# Fitting a nanobody to slow-type myosin binding protein C

The surface covered by this nanobody was a patch of loops and adjoining strands on slow-type myosin binding protein C, a protein of skeletal muscle. It mixed acidic side chains and threonines with a few hydrophobic residues and a lysine.

The target sequence: GSSGSSGTSPPTLLTVDSVTDTTVTMRWRPPDHIGAAGLDGYVLEYCFEGTEDWIVANKDLIDKTKFTITGLPTDAKIFVRVKAVNAAGASEPKYYSQPILVKESGPSSG

The starting nanobody: QVQLQESGGGLVQPGGSLRLSCIASGRTFDDYDIGWFRQVPGKERTFVSGIRSEDDSTYYVNSVKGRFTISRDRAKNTVYLQMNSLKPEDTAVYYCAAWQLYKSPVYWGQGTQVTVSS

The two are predicted to dock like this:
Amino acid sequence: GSSGSSGTSPPTLLTVDSVTDTTVTMRWRPPDHIGAAGLDGYVLEYCFEGTEDWIVANKDLIDKTKFTITGLPTDAKIFVRVKAVNAAGASEPKYYSQPILVKESGPSSG
Amino acid sequence: QVQLQESGGGLVQPGGSLRLSCIASGRTFDDYDIGWFRQVPGKERTFVSGIRSEDDSTYYVNSVKGRFTISRDRAKNTVYLQMNSLKPEDTAVYYCAAWQLYKSPVYWGQGTQVTVSS
């Protein structure tokens, strides 16, 4: 039974905005359904390809629909997901469907 | 200036064990996540295992779970990868890497060869 549920649906349209040698910037859109507890923000998580151990990428709840994960090891492949958060908890995640290679066209050495 | 040096690679029979070490010099790595990647010639370098600086939680690619154990000795500024039940598919050059969330420099070792003969 789920009488009285006020959960928020997952964020939508999660996409990669940009990638550098150590960063990945993601964009998304808000949930299609926001429950009675509202929307406090987002949590973005990543895991290394082949693991199931998700790491929270943001210190504070994200109040926008864009976030840059920094400090990533170059050449890693990661999966990314985002959850909407309110007082009732976190939504089901929205997953990006493919691994993301943390690598940019390399600049000349400095 | 930070340097990482791997050691402990070698030739081993299937079912055997090896212990890799990654020793950091130049500064402490207390604030660094440290992990192991491996690369087979002609293929991309792939993640194997890591340990978080924040809480020492550990992560493993599914193909090595239950066989490999990563650990960190903060006093010795060293990370270990205990590799048990080795298989020919584990043959690769293993690289140690250190990185910090929210900071840009990523450090890599030179690599150490692991060969599992079949």
């Amino acid at each position: 039974g789920s009488s009285g549920s006020s959960g928020t649906s997952p964020p939508t349209l999660l996409t990669v905005d940009s990638v550098t040698d150590t960063t990945v910037t993601m964009r998304w859109r808000p949930p299609d359904h926001i429950g009675a507890a509202g929307l406090d923000g987002y949590v973005l998580e990543y895991c290394f390809e082949g693991t199931e151990d998700w790491i929270v990428a943001n210190k504070d709840l994200i109040d926008k629909t864009k976030f840059t994960i920094t400090g990533l090891p170059t050449d890693a492949k990661i999966f990314v997901r985002v959850k909407a958060v309110n007082a009732a908890g976190a939504s089901e995640p929205k997953y990006y469907s493919q691994p993301i290679l943390v690598k940019e066209s390399g600049p000349s050495s400095g | 200036q930070v340097q990482l040096q791997e050691s402990g690679g070698g030739l081993v029979q299937p079912g055997g064990s090896l212990r890799l070490s990654c020793i950091a010099s130049g500064r402490t790595f207390d604030d660094y996540d440290i992990g192991w990647f491996r690369q087979v010639p002609g293929k991309e370098r792939t993640f194997v295992s890591g340990i978080r600086s924040e809480d020492d939680s550990t992560y493993y690619v599914n193909s090595v779970k239950g066989r490999f154990t990563i650990s960190r000795d903060r006093a010795k500024n060293t990370v270990y990868l205990q590799m048990n039940s080795l298989k020919p598919e584990d043959t690769a050059v293993y690289y140690c890497a250190a990185w910090q969330l929210y900071k840009s420099p990523v450090y890599w070792g030179q690599g150490t060869q692991v060969t599992v003969s079949s």

Nothing here was measured; every structure and outcome was computed. Residues are numbered sequentially along each chain, without an antibody numbering scheme. A script chose the mutations, and each trial was made on the running best, initially the starting nanobody.

Trial 1. Y102P+V106A altered the binder's CDR3 loop, whose contacts were unknown because the starting design had no reliable placement on the target. The predicted consequence was impaired binding. The variant could not be placed either, so contacts offered no explanation.

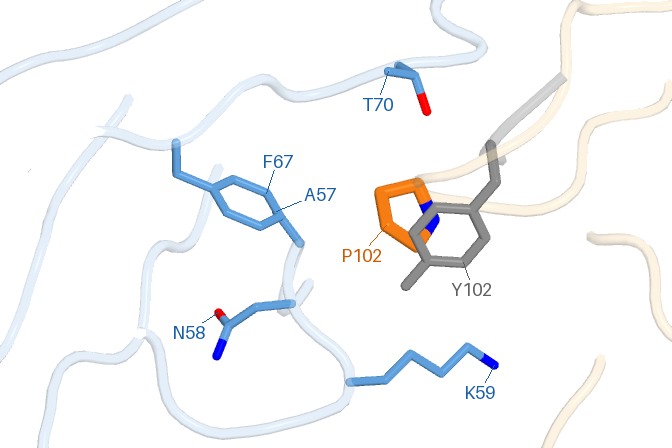
Y102P near target A57, N58, K59 and T70, with the old side chain gray, the new one orange and target residues blue. Only one of the repeated predictions is pictured each time, with dashes for its possible hydrogen bonds; the discussion ignores those that don't recur across predictions.

Trial 2. S104N+V106N put two asparagines into the same unplaced CDR3. Once they were in the sequence, predicted affinity was far higher, and this became the running best. The binder now had a defined pose: N106 hydrogen-bonded to the backbone of target L72, while N104 grazed target T22. An amide can pair with exposed backbone as valine's side chain cannot, which plausibly helped, although neither mutation was tested alone.

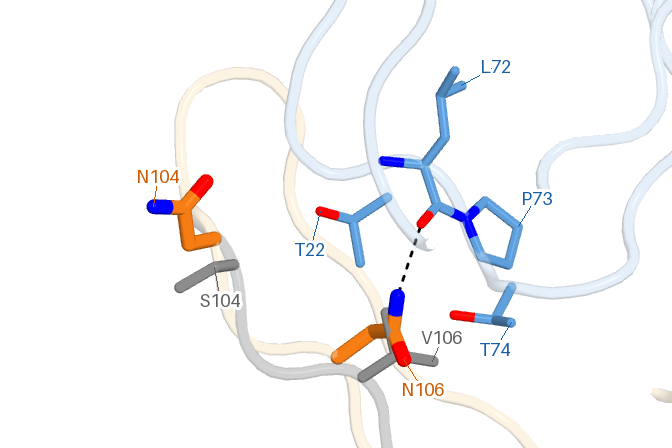
S104N+V106N with target T22, L72, P73 and T74.

Trial 3. Q100L+N104R replaced a glutamine that brushed target T70 and G71 and the asparagine beside target T22. With these in place, modelled binding was far weaker than for the running best. No dependable pose remained. Such light contacts explained little, though arginine may have been too bulky here.

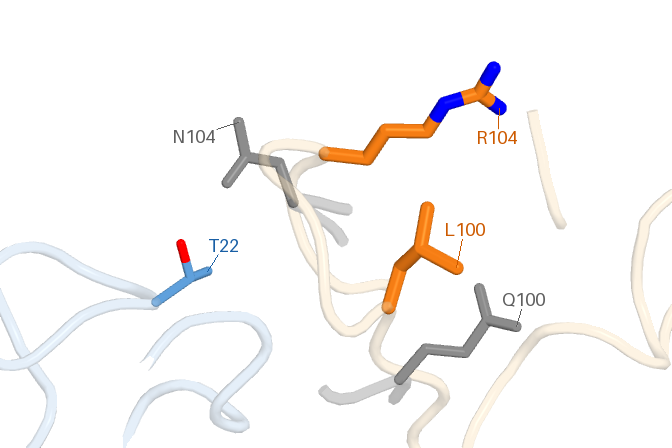
Q100L+N104R with target T22.

Trial 4. L101I+Y102F changed a leucine resting on target Y46 and a tyrosine lying against target A57, N58 and K59. The tyrosine also hydrogen-bonded to the A57 and K59 backbones and, through its own backbone, to target T70. For predicted binding, the pair was detrimental. I101 and F102 kept the packing and some backbone bonding to T70, but the hydroxyl's bonds vanished. That loss, or isoleucine's different branching, may have been the cost.

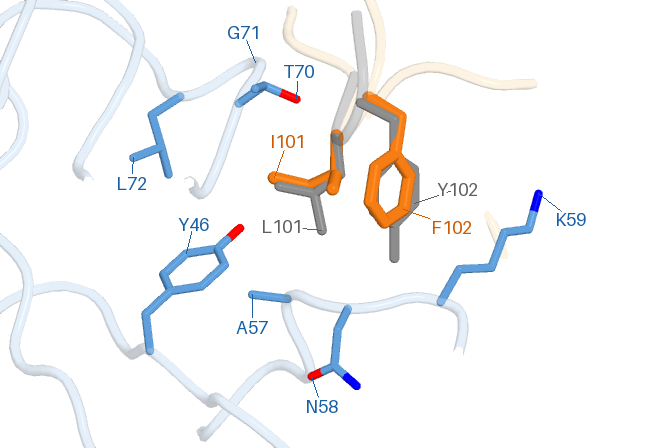
L101I+Y102F with target Y46, A57, N58, K59 and T70.

Trial 5. The L101Y+N104S variant was built from the running best, where L101 met target Y46 and N104 skimmed target T22. It was predicted to be much the weaker binder. Its placement became uncertain. Tyrosine may have been too large for the leucine's space, but the serine could also have contributed.

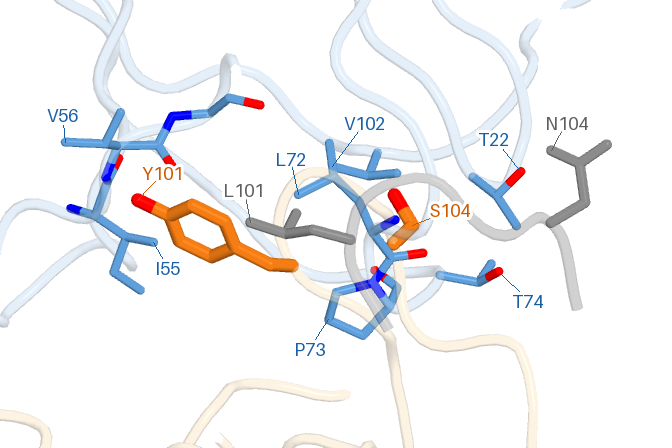
L101Y+N104S laid onto the earlier design's pose, with target T22, I55, V56, A57 and L72.

Trial 6. Y59R+N106V removed a CDR2 tyrosine lying against target D53 and I55, along with the asparagine bonded to target L72. Edited this way, the binder was expected to bind far less strongly. It no longer settled into a clear pose. This fitted a role for the N106 amide, without separating it from the effect of arginine.

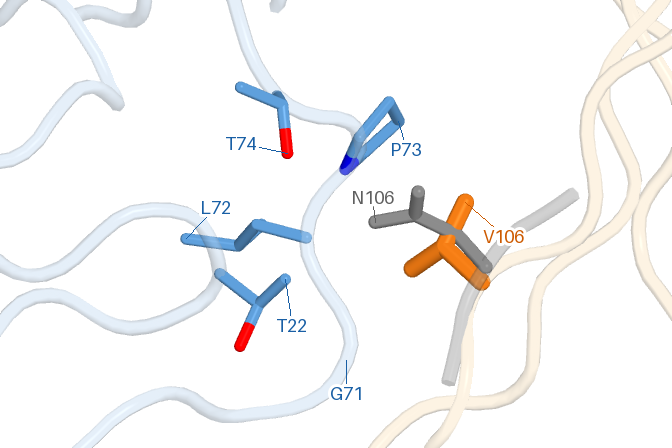
N106V with target G71, L72, P73 and T74.

Trial 7. The binder was changed by L101Y+N106V, at its contacts with target Y46 and the L72 backbone. A large impairment of computed binding followed. Again no pose could be trusted. Both mutations had appeared in earlier losing pairs, so crowding at 101 and a missing hydrogen bond at 106 both remained possible causes.

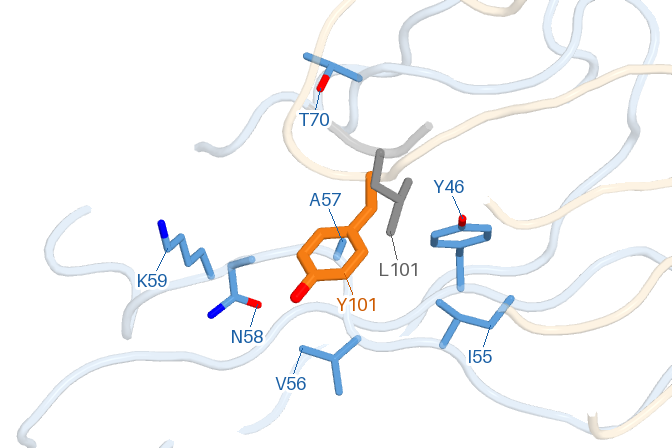
L101Y with target Y46, I55, V56 and A57.

Trial 8. L101F+Y102R replaced the leucine on target Y46 and the tyrosine along target A57 to K59. With both in the sequence, predicted affinity was lower. F101 leaned on target K59 instead, and R102 kept only a backbone hydrogen bond to target T70. Elsewhere, binder N106 gained a bond to target T74, while binder W108 lost contact with target P73. The losses apparently outweighed the gains.

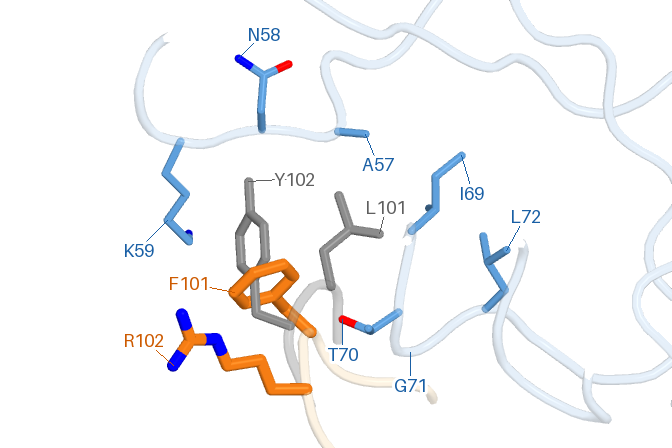
L101F+Y102R with target A57, N58, K59 and T70.

Trial 9. W99V+Q100T shrank a tryptophan seated against target F48 and P73 and the glutamine near target T70 and G71. Modelled binding was weaker than for the running best. The binder adopted a different pose, with V99 against target A36 and T100 making no lasting contact. Valine probably could not span the hydrophobic patch that the broad indole ring had covered.

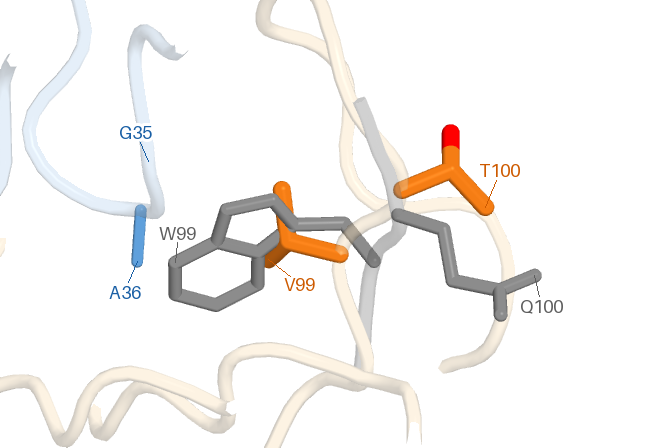
W99V+Q100T with target G35 and A36, the old binder laid onto the new pose.

Trial 10. Q100T+L101N altered the light contact with target T70 and G71 and the packing against target Y46. As far as predicted binding went, this was highly detrimental. No convincing pose emerged. A polar amide is probably a poor substitute for leucine against an aromatic ring, though the threonine may have shared the blame.

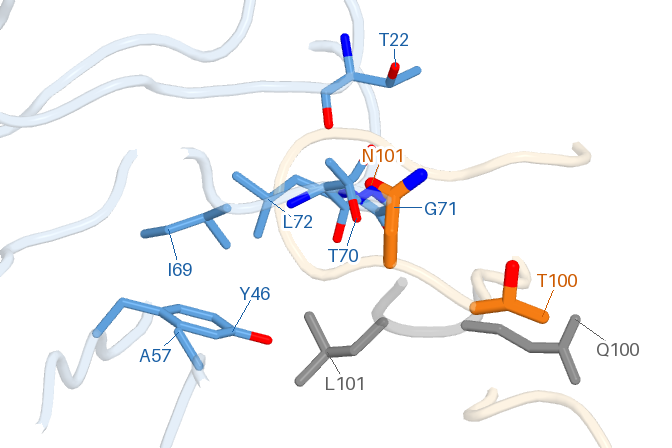
Q100T+L101N laid onto the earlier design's pose, with target Y46, T70 and G71.

Trial 11. The T58K+Y59K variant changed a threonine with no persistent target contact and the tyrosine on target D53 and I55. It was computed to be by far the weaker binder. K58 found no steady partner, and K59 touched D53 without a salt bridge and no longer reached I55. Positive charge near an acidic residue seemingly did not make up for lost packing.

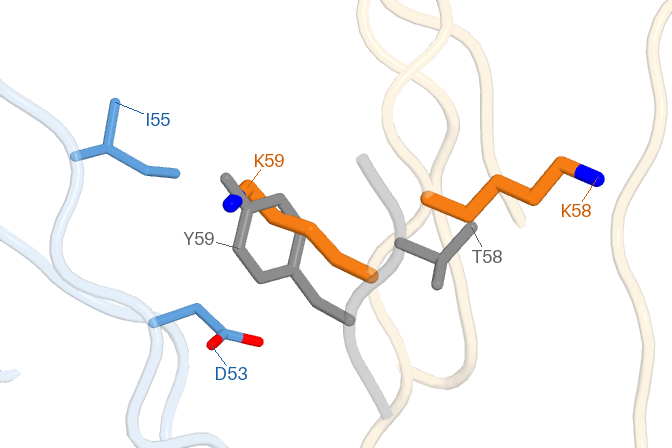
T58K+Y59K with target D53 and I55.

Trial 12. Y59S+K103Q replaced that same tyrosine and a lysine that grazed target T70 and G71. So edited, the nanobody was expected to bind much less strongly. It could not be placed reliably. Serine offers little packing surface, a plausible cause, although the glutamine's share was unknown.

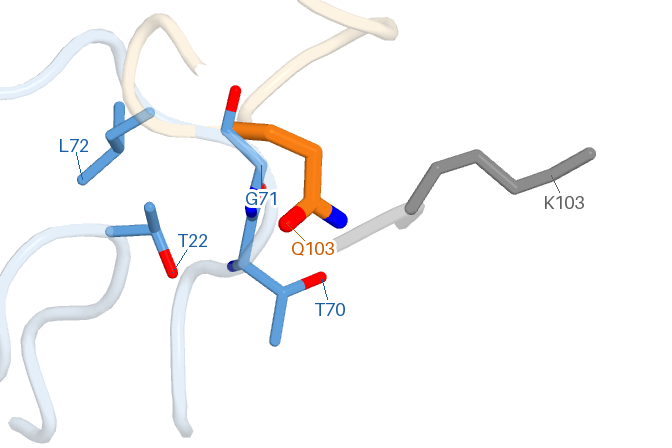
K103Q laid onto the earlier design's pose, with target T22, T70, G71 and L72.

Trial 13. Y59I+Y102N exchanged two tyrosines, one on target D53 and I55, the other along target A57 to K59. What followed for predicted binding was enhancement, and both mutations entered the running best. I59 sat against target T51 and D53. N102 gave up the tyrosine's side-chain contacts but kept the backbone bonds to target T70 and added a side-chain hydrogen bond to it. Either the new packing or the added bond could explain the gain.

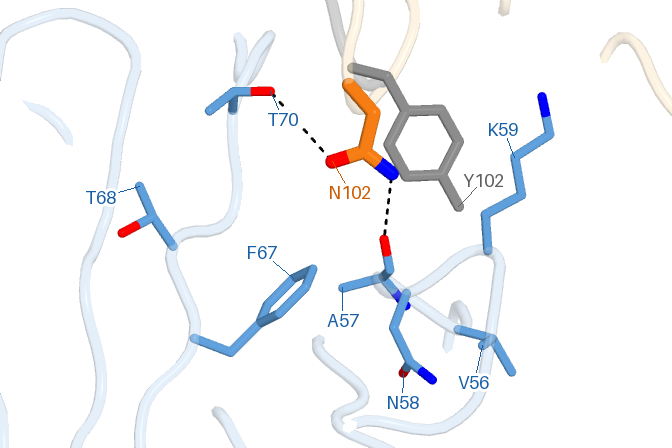
Y102N with target A57, N58, K59 and T70.

Trial 14. R52I+I59H changed a CDR2 arginine resting on target I55 and the isoleucine on target T51 and D53. Once these were introduced, computed affinity was far lower. I52 scarcely reached I55, while H59 touched and hydrogen-bonded to D53 but lost T51. The new polar bond apparently did not repay the thinner packing.

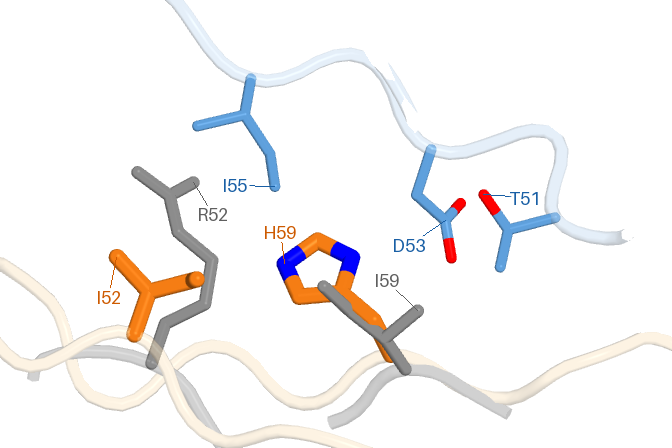
R52I+I59H with target T51, D53 and I55.

Trial 15. K103S+P105R replaced the lysine brushing target T70 and G71 and a proline with no stable contact. With this pair in place, predicted binding was stronger than for the running best, and the variant took over that role. S103 lightly touched target T22 and G71, and R105 just reached T22. These faint contacts did not explain the gain; altered loop flexibility was one possibility.

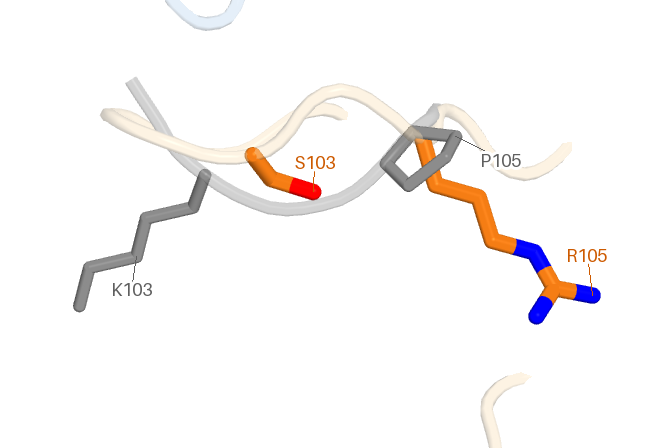
K103S+P105R, the old binder laid onto the new pose, with no target residue near enough to draw.

Trial 16. N102Y+R105N changed the asparagine bonded to target T70 and the arginine near target T22. For modelled binding, the pair was roughly neutral, and the running best stayed. Y102 kept a backbone bond to T70 and traded the side-chain bond for packing against target K59, while N105 made no steady contact. The trade may have been even, or the two mutations may have offset each other.

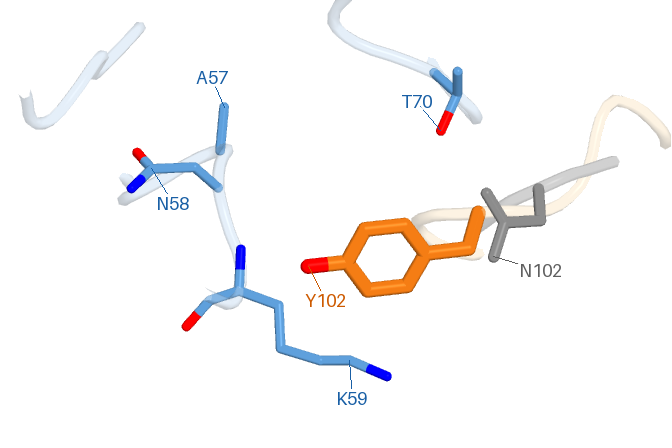
N102Y with target A57, N58, K59 and T70.

The best design overall came from trial 15 and carried Y59I+Y102N+K103S+S104N+P105R+V106N. It had a confidently modelled interface and was predicted to bind far better than the start.

Its sequence: QVQLQESGGGLVQPGGSLRLSCIASGRTFDDYDIGWFRQVPGKERTFVSGIRSEDDSTIYVNSVKGRFTISRDRAKNTVYLQMNSLKPEDTAVYYCAAWQLNSNRNYWGQGTQVTVSS

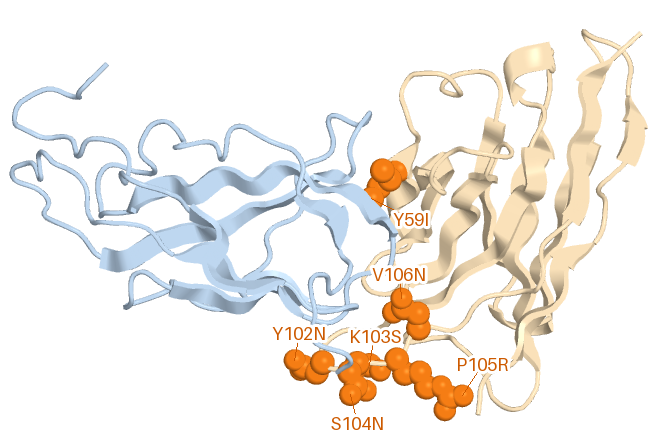
The whole final complex, with the target pale blue, the binder pale orange and side chains that differ from the start as orange spheres.

The unchanged framework supplied much of this interface. Binder F37 lay against target P73 and A76, and binder F47 against target F48 and T51. Binder E44 and R45 formed salt bridges with target K77 and D75, respectively, while binder V61 touched target G50 and binder N62 hydrogen-bonded to its backbone. None of these positions was varied.

In the binder's loops, the predictions favored hydrophobic packing flanked by small hydrogen-bonding side chains. That meant tryptophan at 99 over target F48 and P73, leucine retained at 101, and isoleucine at 59 against target T51 and D53, with arginine kept at 52. Asparagine at 106 suited the target backbone at L72 and T74. Position 102 bonded to target T70 through its backbone and accommodated either asparagine or tyrosine.

The predictions disfavored designs with valine at 99 or 106, aromatic residues or asparagine at 101, replacements for Q100, or arginine, lysine, serine or histidine at 59. Because every mutation came with a partner, each of these preferences remained an inference from pairs.